The surface we want to cover is a long stretch of helices on an OmpH family outer membrane protein from the Microgenomates group. It is rich in lysine and arginine, with hydrophobic side chains in between. Against it lies an acidic minibinder of 65 residues, folded into a short first helix and a long second one.

Here is the target: MKRLAVVVLTGLMLASPVMARDATKSGTRREEFKQKLQTVKDERKKKIVERADAKLAEINKRRTDAMTRHLDKMSEILAKVKARGGDTTAAEAAVAEARSAVAAQAAKVYTITITTEDKLKINVGETMKALITDLRNLHEGKIVPARKAVSDAIKSI

And here is the starting binder: EYEDISPKYEEVFDAIPDLLSSGDSENDLEELDDLLKELDKIQDEQDEIEDKIYDRLEEEYENNQ

Here is the predicted structure of the unmutated complex.
């Protein structure tokens, strides 16, 4: 018992420095944004960038919440298809893969990298484009194939 | 089967990055602010399109009984 507890404590100590560095690095991007935003002299520009920052999170949450609801509806349909003897194997796998991808997307934080005050549109634009590209890739790469697989499962009955 | 709904969905996804990639710098930040105000409308349109897509998927199940 005491020997096993020592092994557990040793493992925790080895993991702690790595986790602390990772957490600090993630928080550094948000802190850098806040600091760089304070260097923006024009208060109207600052408010617009703050609104853009909030909108990035709002869009990501709204789209991933919707995708989750759609995957829930797909799962509901698949349960009915399976109960009627349909082949749901491929569709269930596609839905599970899509759920994992949607969860990963929902956890992403999009932080604007401010360079100079005269480049704020470009800075915001690059970050917004990254978000929209990721959401499109998620939709086309995971959601659409899952929906098609559900449609195929429906046709199997 | 969902093709007549899908082009509207693609149009909404393409509109945001195209506007931000325009490269016109005059009044660019005010144009961005206007885009941010329009994003709720775009999200509403996406929700409407997606609601129809999944209603049709459920109808496909109902009709295949």

Every structure and outcome that follows is a computed prediction, with nothing measured at the bench.

Trial 1 makes Y9->Q and N64->F in the binder, and the predicted effect is neutral. Position 9 has no steady contact either way. F64 trades a hydrogen bond to the backbone of target I154 for one from its own backbone to R84, and adds packing against K155 and I157. We keep the starting design, since only improvements carry forward.

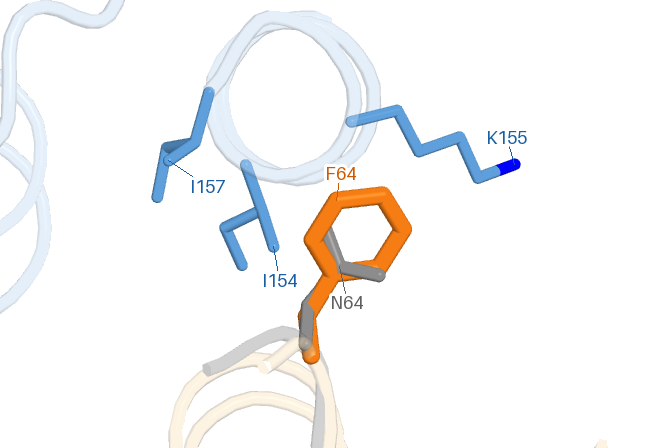
N64->F, with the old side chain gray, the new one orange, and target I154, K155 and I157 blue. Each close-up shows one of several predicted models, with close polar atoms joined by dashes; the text goes by what most predictions agree on, which may be fewer bonds.

Trial 2, L39->Q with Q43->K, leaves predicted binding about the same. Q39 hydrogen-bonds to target K55. K43 forms a salt bridge with target E58, but loses the hydrogen bond to R63 and sits near the positive K55 and R62, so gains and costs may cancel.

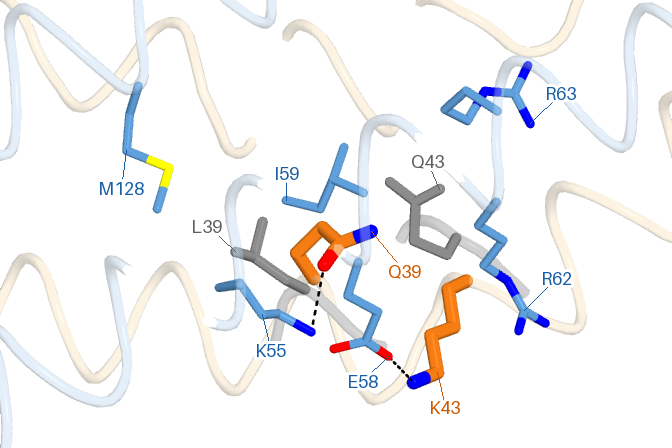
Q43->K and L39->Q among target K55, E58, I59, R62 and R63.

In trial 3, L32->F and Q46->F together are predicted to improve binding. Where L32 touched target V124, F32 lies against I48, R51 and A52, while position 46 stays on R63. The binder shifts, bringing its Y9 to target I132 and its F13 to I59. The broad ring at 32 plausibly suits its mostly nonpolar site, although we cannot separate the mutations. Both carry forward.

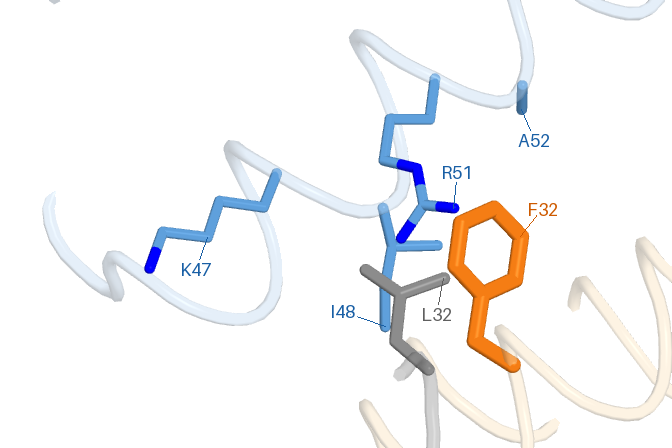
L32->F beside target I48, R51 and A52, with the old binder laid onto the new pose.

Trial 4 adds Y9->M, and the predicted effect is positive. Methionine keeps the contact with target I132 and also reaches I59. A flexible, nonpolar chain probably fits between these isoleucines better than a rigid ring with a hydroxyl. The best design so far now carries M9, F32 and F46.

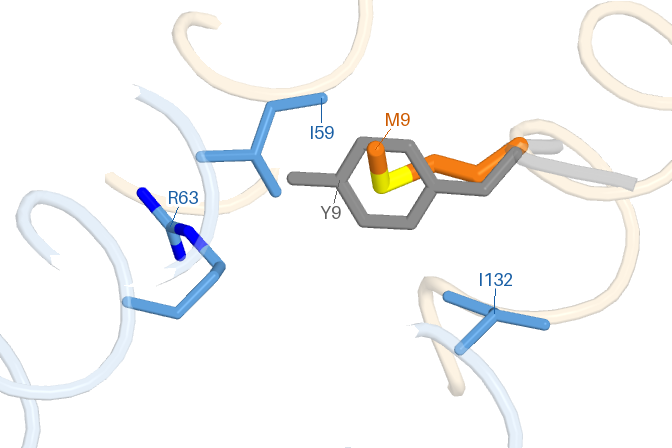
Y9->M with target I59, R63 and I132.

Trial 5 pairs D55->N with N63->G, with no real change in predicted binding. Binder position 63 has no steady contact before or after. Neutralizing D55 removes its salt bridge to target K73, which therefore looks dispensable.

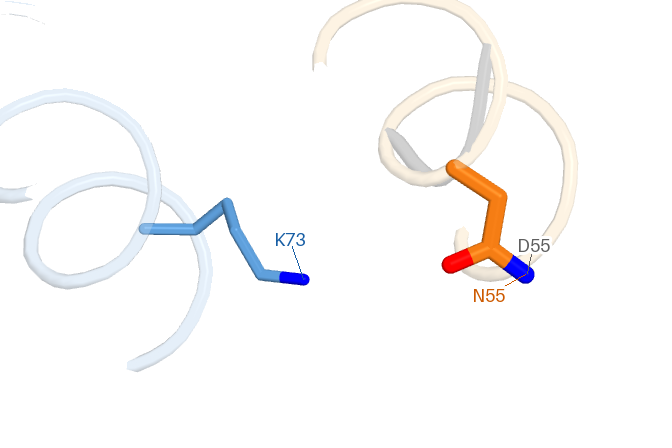
D55->N beside target K73.

F13->L, in trial 6, is predicted to impair binding. Leucine still meets target M128 and I132 but no longer I59, and binder E10 comes away from I132. Its short, branched shape may sit less comfortably in this hydrophobic patch.

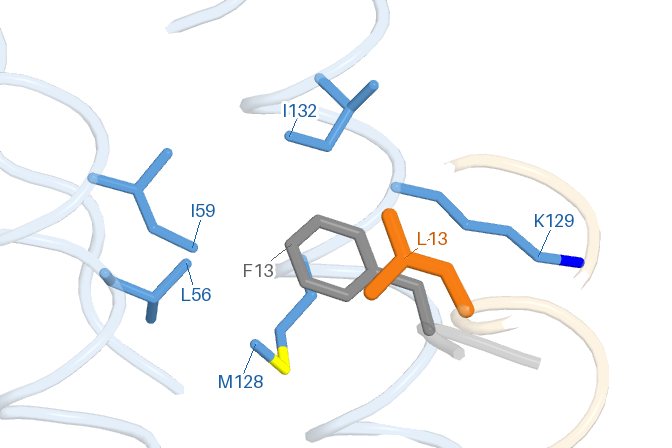
F13->L with target L56, I59, M128 and I132.

Trial 7 tries F13->Y, and the predicted effect is strongly negative. Tyrosine leaves target I59 and M128 to lie against I132 and R136, and binder M9 loses its packing too. The only addition is a hydroxyl, so I suspect that burying a polar group here is costly enough to displace the helix.

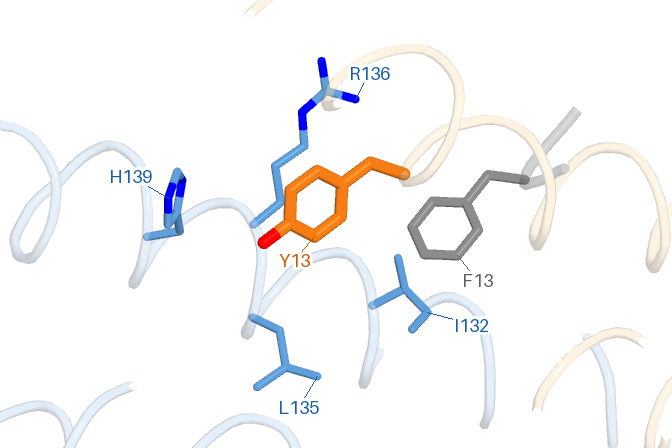
F13->Y near target I132 and R136, with the old binder laid onto the new pose.

For Y61->D in trial 8, the predicted effect is neutral. The tyrosine spreads across target I77, K80, V81, R84, I154 and I157. Aspartate retains I77 and I154 and makes a salt bridge with R84, which may offset the lost packing.

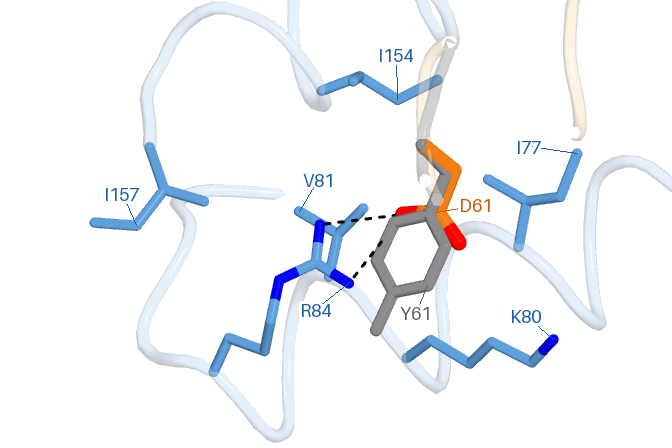
Y61->D among target I77, K80, V81, R84, I154 and I157.

Trial 9 brings D18->Y and D33->E, and predicted binding holds steady. Y18 rests against target K121 in place of a salt bridge, while E33 preserves the pairing with R51. Each keeps its partner, which may be enough.

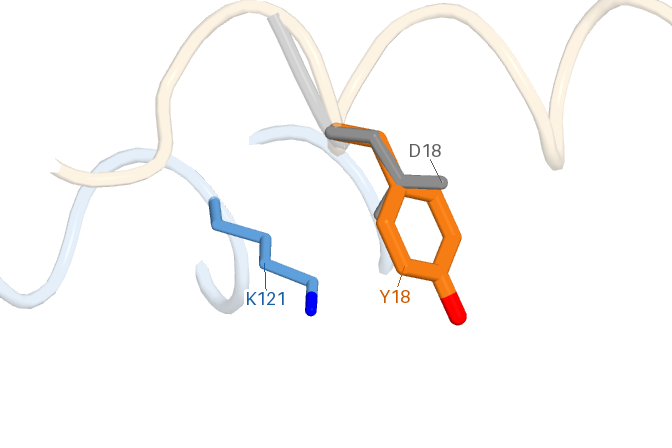
D18->Y beside target K121.

Trial 10 combines D47->L with L57->S and is predicted to impair binding severely. Position 47 gives up salt bridges to target R62 and R63. L57 nestles among target I77, R147, V150, S151 and I154, whereas the small, polar serine only grazes that site. Lost charge pairing, lost hydrophobic burial or both could be responsible.

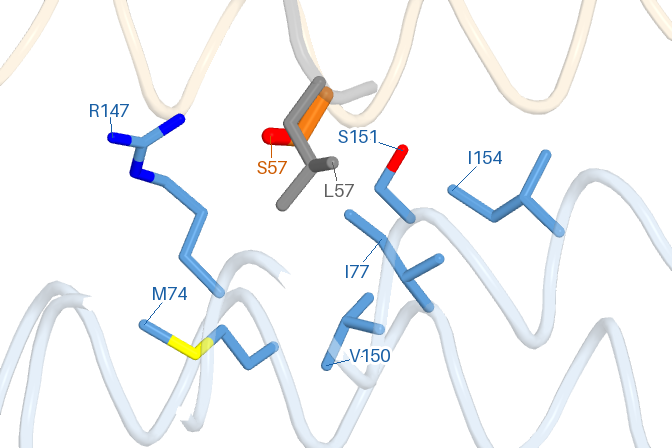
L57->S among target I77, R147, V150, S151 and I154.

With D28->L and Y54->L in trial 11, the prediction is essentially unchanged. L28 loses the salt bridge to target R44 but picks up I48. L54 stays on target H70 and meets K73, letting go of M74 and the hydrogen bond to R147. New packing may compensate for the lost polar interactions.

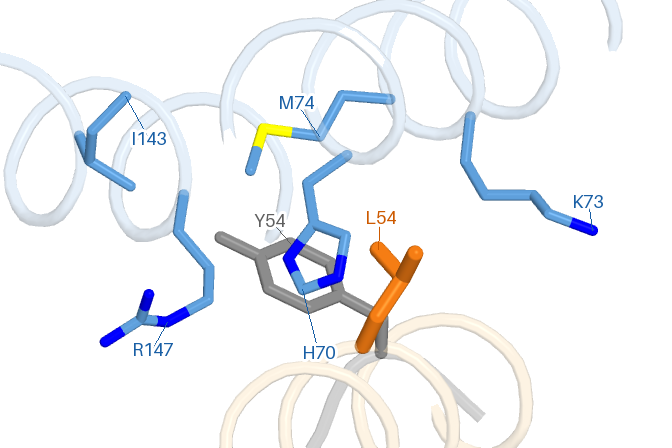
Y54->L with target H70, K73, M74 and R147.

Trial 12 is Y61->F, and its predicted effect is neutral. The ring keeps its target neighbors apart from I77, suggesting that the hydroxyl contributes little here.

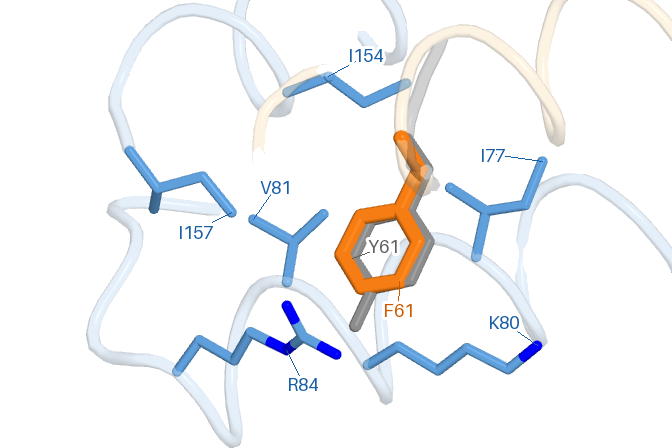
Y61->F with target I77, K80, V81, R84, I154 and I157.

In trial 13, E58->D and Y61->W make no appreciable difference to predicted binding. The shorter acid switches its salt bridge from target K80 to K73. Tryptophan holds K80, V81, R84 and I157 but misses I77 and I154, so a bigger ring apparently buys nothing.

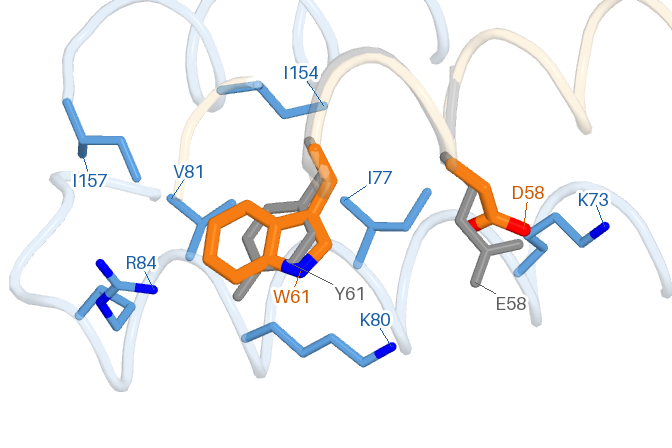
Y61->W and E58->D near target K73, K80, V81, R84 and I157.

Trial 14 makes L19->V and D55->N, with a negative predicted effect. N55 loses the salt bridge to target K73. V19 settles against target I48, which leucine only brushed, yet neighboring binder L20 loses its backbone hydrogen bond to K45 and its contact with V49. Because D55->N was tolerated in trial 5, suspicion falls on valine, a poorer helix former, though it is not tested alone.

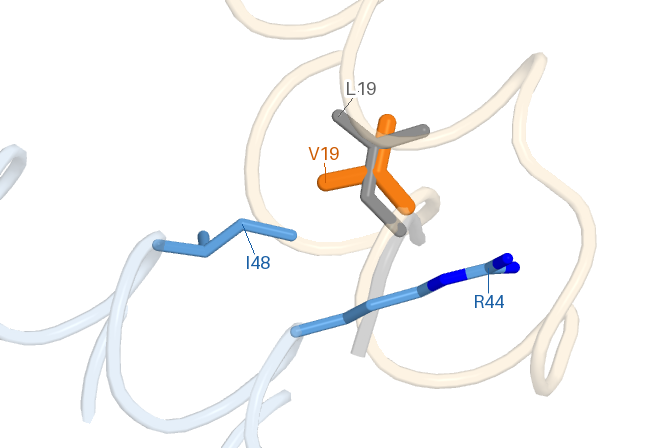
L19->V beside target R44 and I48.

F13->M, in trial 15, leaves predicted binding about level. Methionine keeps target M128 but loses I59 and I132, so the contacts do not explain why it fares better than leucine. Perhaps an unbranched, nonpolar chain adapts more easily.

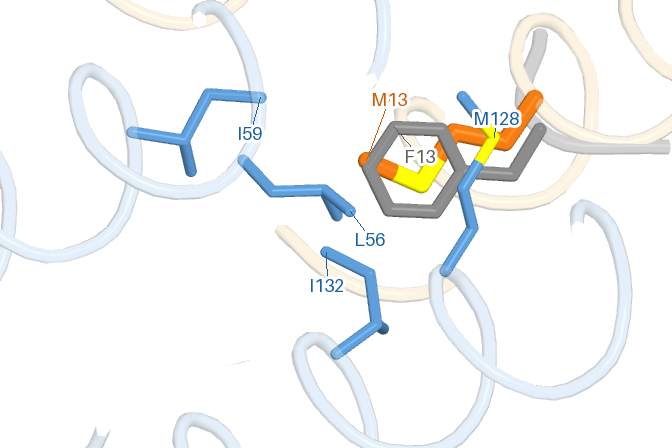
F13->M with target L56, I59, M128 and I132.

Trial 16 takes F32->L with E60->N, and the predicted effect is strongly negative. N60 loses the hydrogen bond to target S151. L32 abandons target I48, R51 and A52 for V124, the binder shifts, and its M9 comes off I59 and I132. This mirrors trial 3 and suggests that F32 sets the pose, though N60 may share the blame.

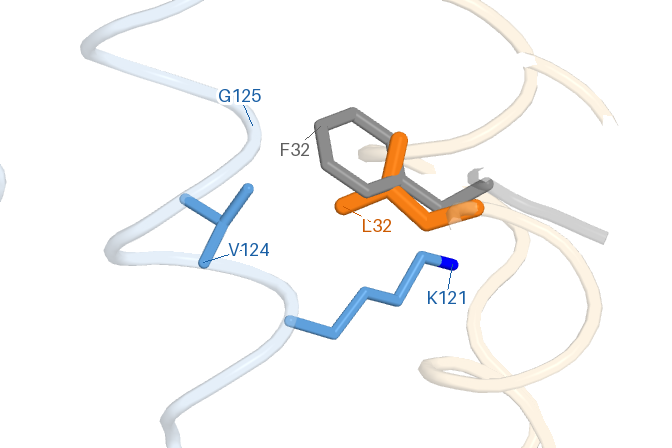
F32->L near target K121, V124 and G125, with the old binder laid onto the new pose.

Trial 17 puts D4->P in a loop, to neutral predicted effect. Proline makes no lasting contact, removing both a salt bridge to target R136 and a likely repulsion from E140. Those changes may balance.

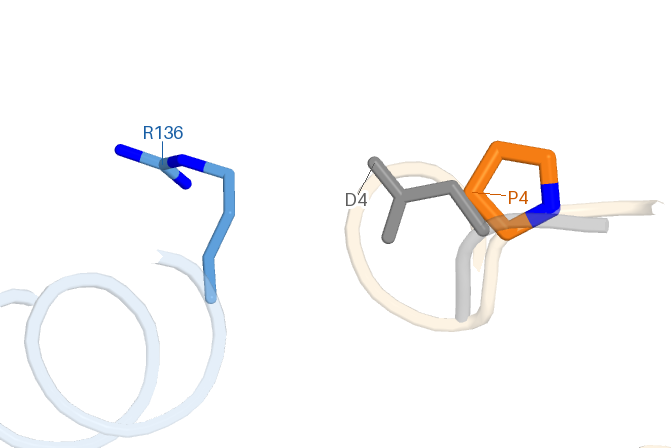
D4->P with target R136.

In trial 18, E60->M is predicted neither to improve nor to impair binding. Methionine gives up the hydrogen bond to target S151 and lies along S151, I154 and K155, apparently an even exchange.

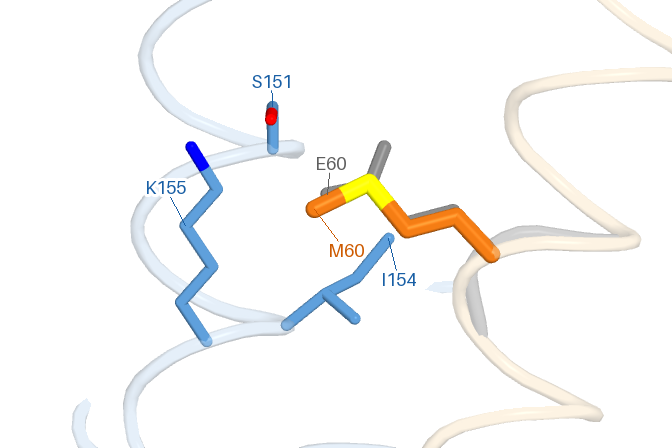
E60->M beside target S151, I154 and K155.

So the best design overall comes from trial 4. It carries Y9->M, L32->F and Q46->F, has a confidently modelled interface, and is predicted to bind far better than the start.

Here is its sequence: EYEDISPKMEEVFDAIPDLLSSGDSENDLEEFDDLLKELDKIQDEFDEIEDKIYDRLEEEYENNQ

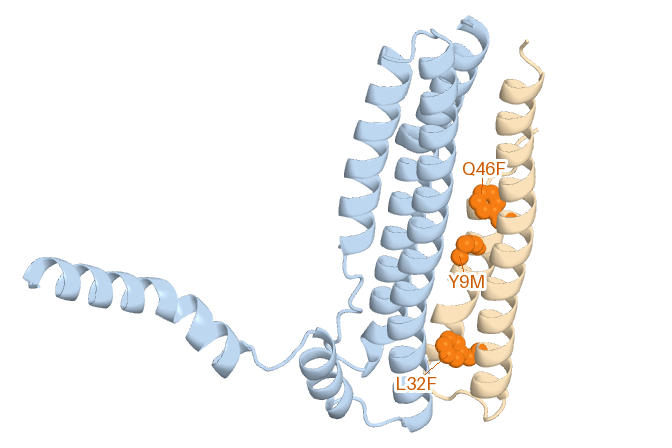
The final complex, with the target pale blue, the binder pale orange, and Y9->M, L32->F and Q46->F as orange spheres.

What, then, does this target want? The predictions favor well-fitted hydrophobic side chains: phenylalanine at binder position 32 against target I48, R51 and A52, methionine at 9 between I59 and I132, and phenylalanine or methionine at 13 by M128. F46 arrives alongside F32 but has no steady contact in the final model, so its value is uncertain. Along the long helix, the predictions favor keeping an acid at 47 facing target R62 and R63, and leucine at 57 against I77, V150 and I154, although these were only changed together.

Binder positions 4, 60 and 61 are more forgiving, and several outlying salt bridges can go at little predicted cost. What the predictions warn against is tyrosine or leucine at 13, removing the acid at 47 along with the leucine at 57, and probably valine at 19 or a return to leucine at 32.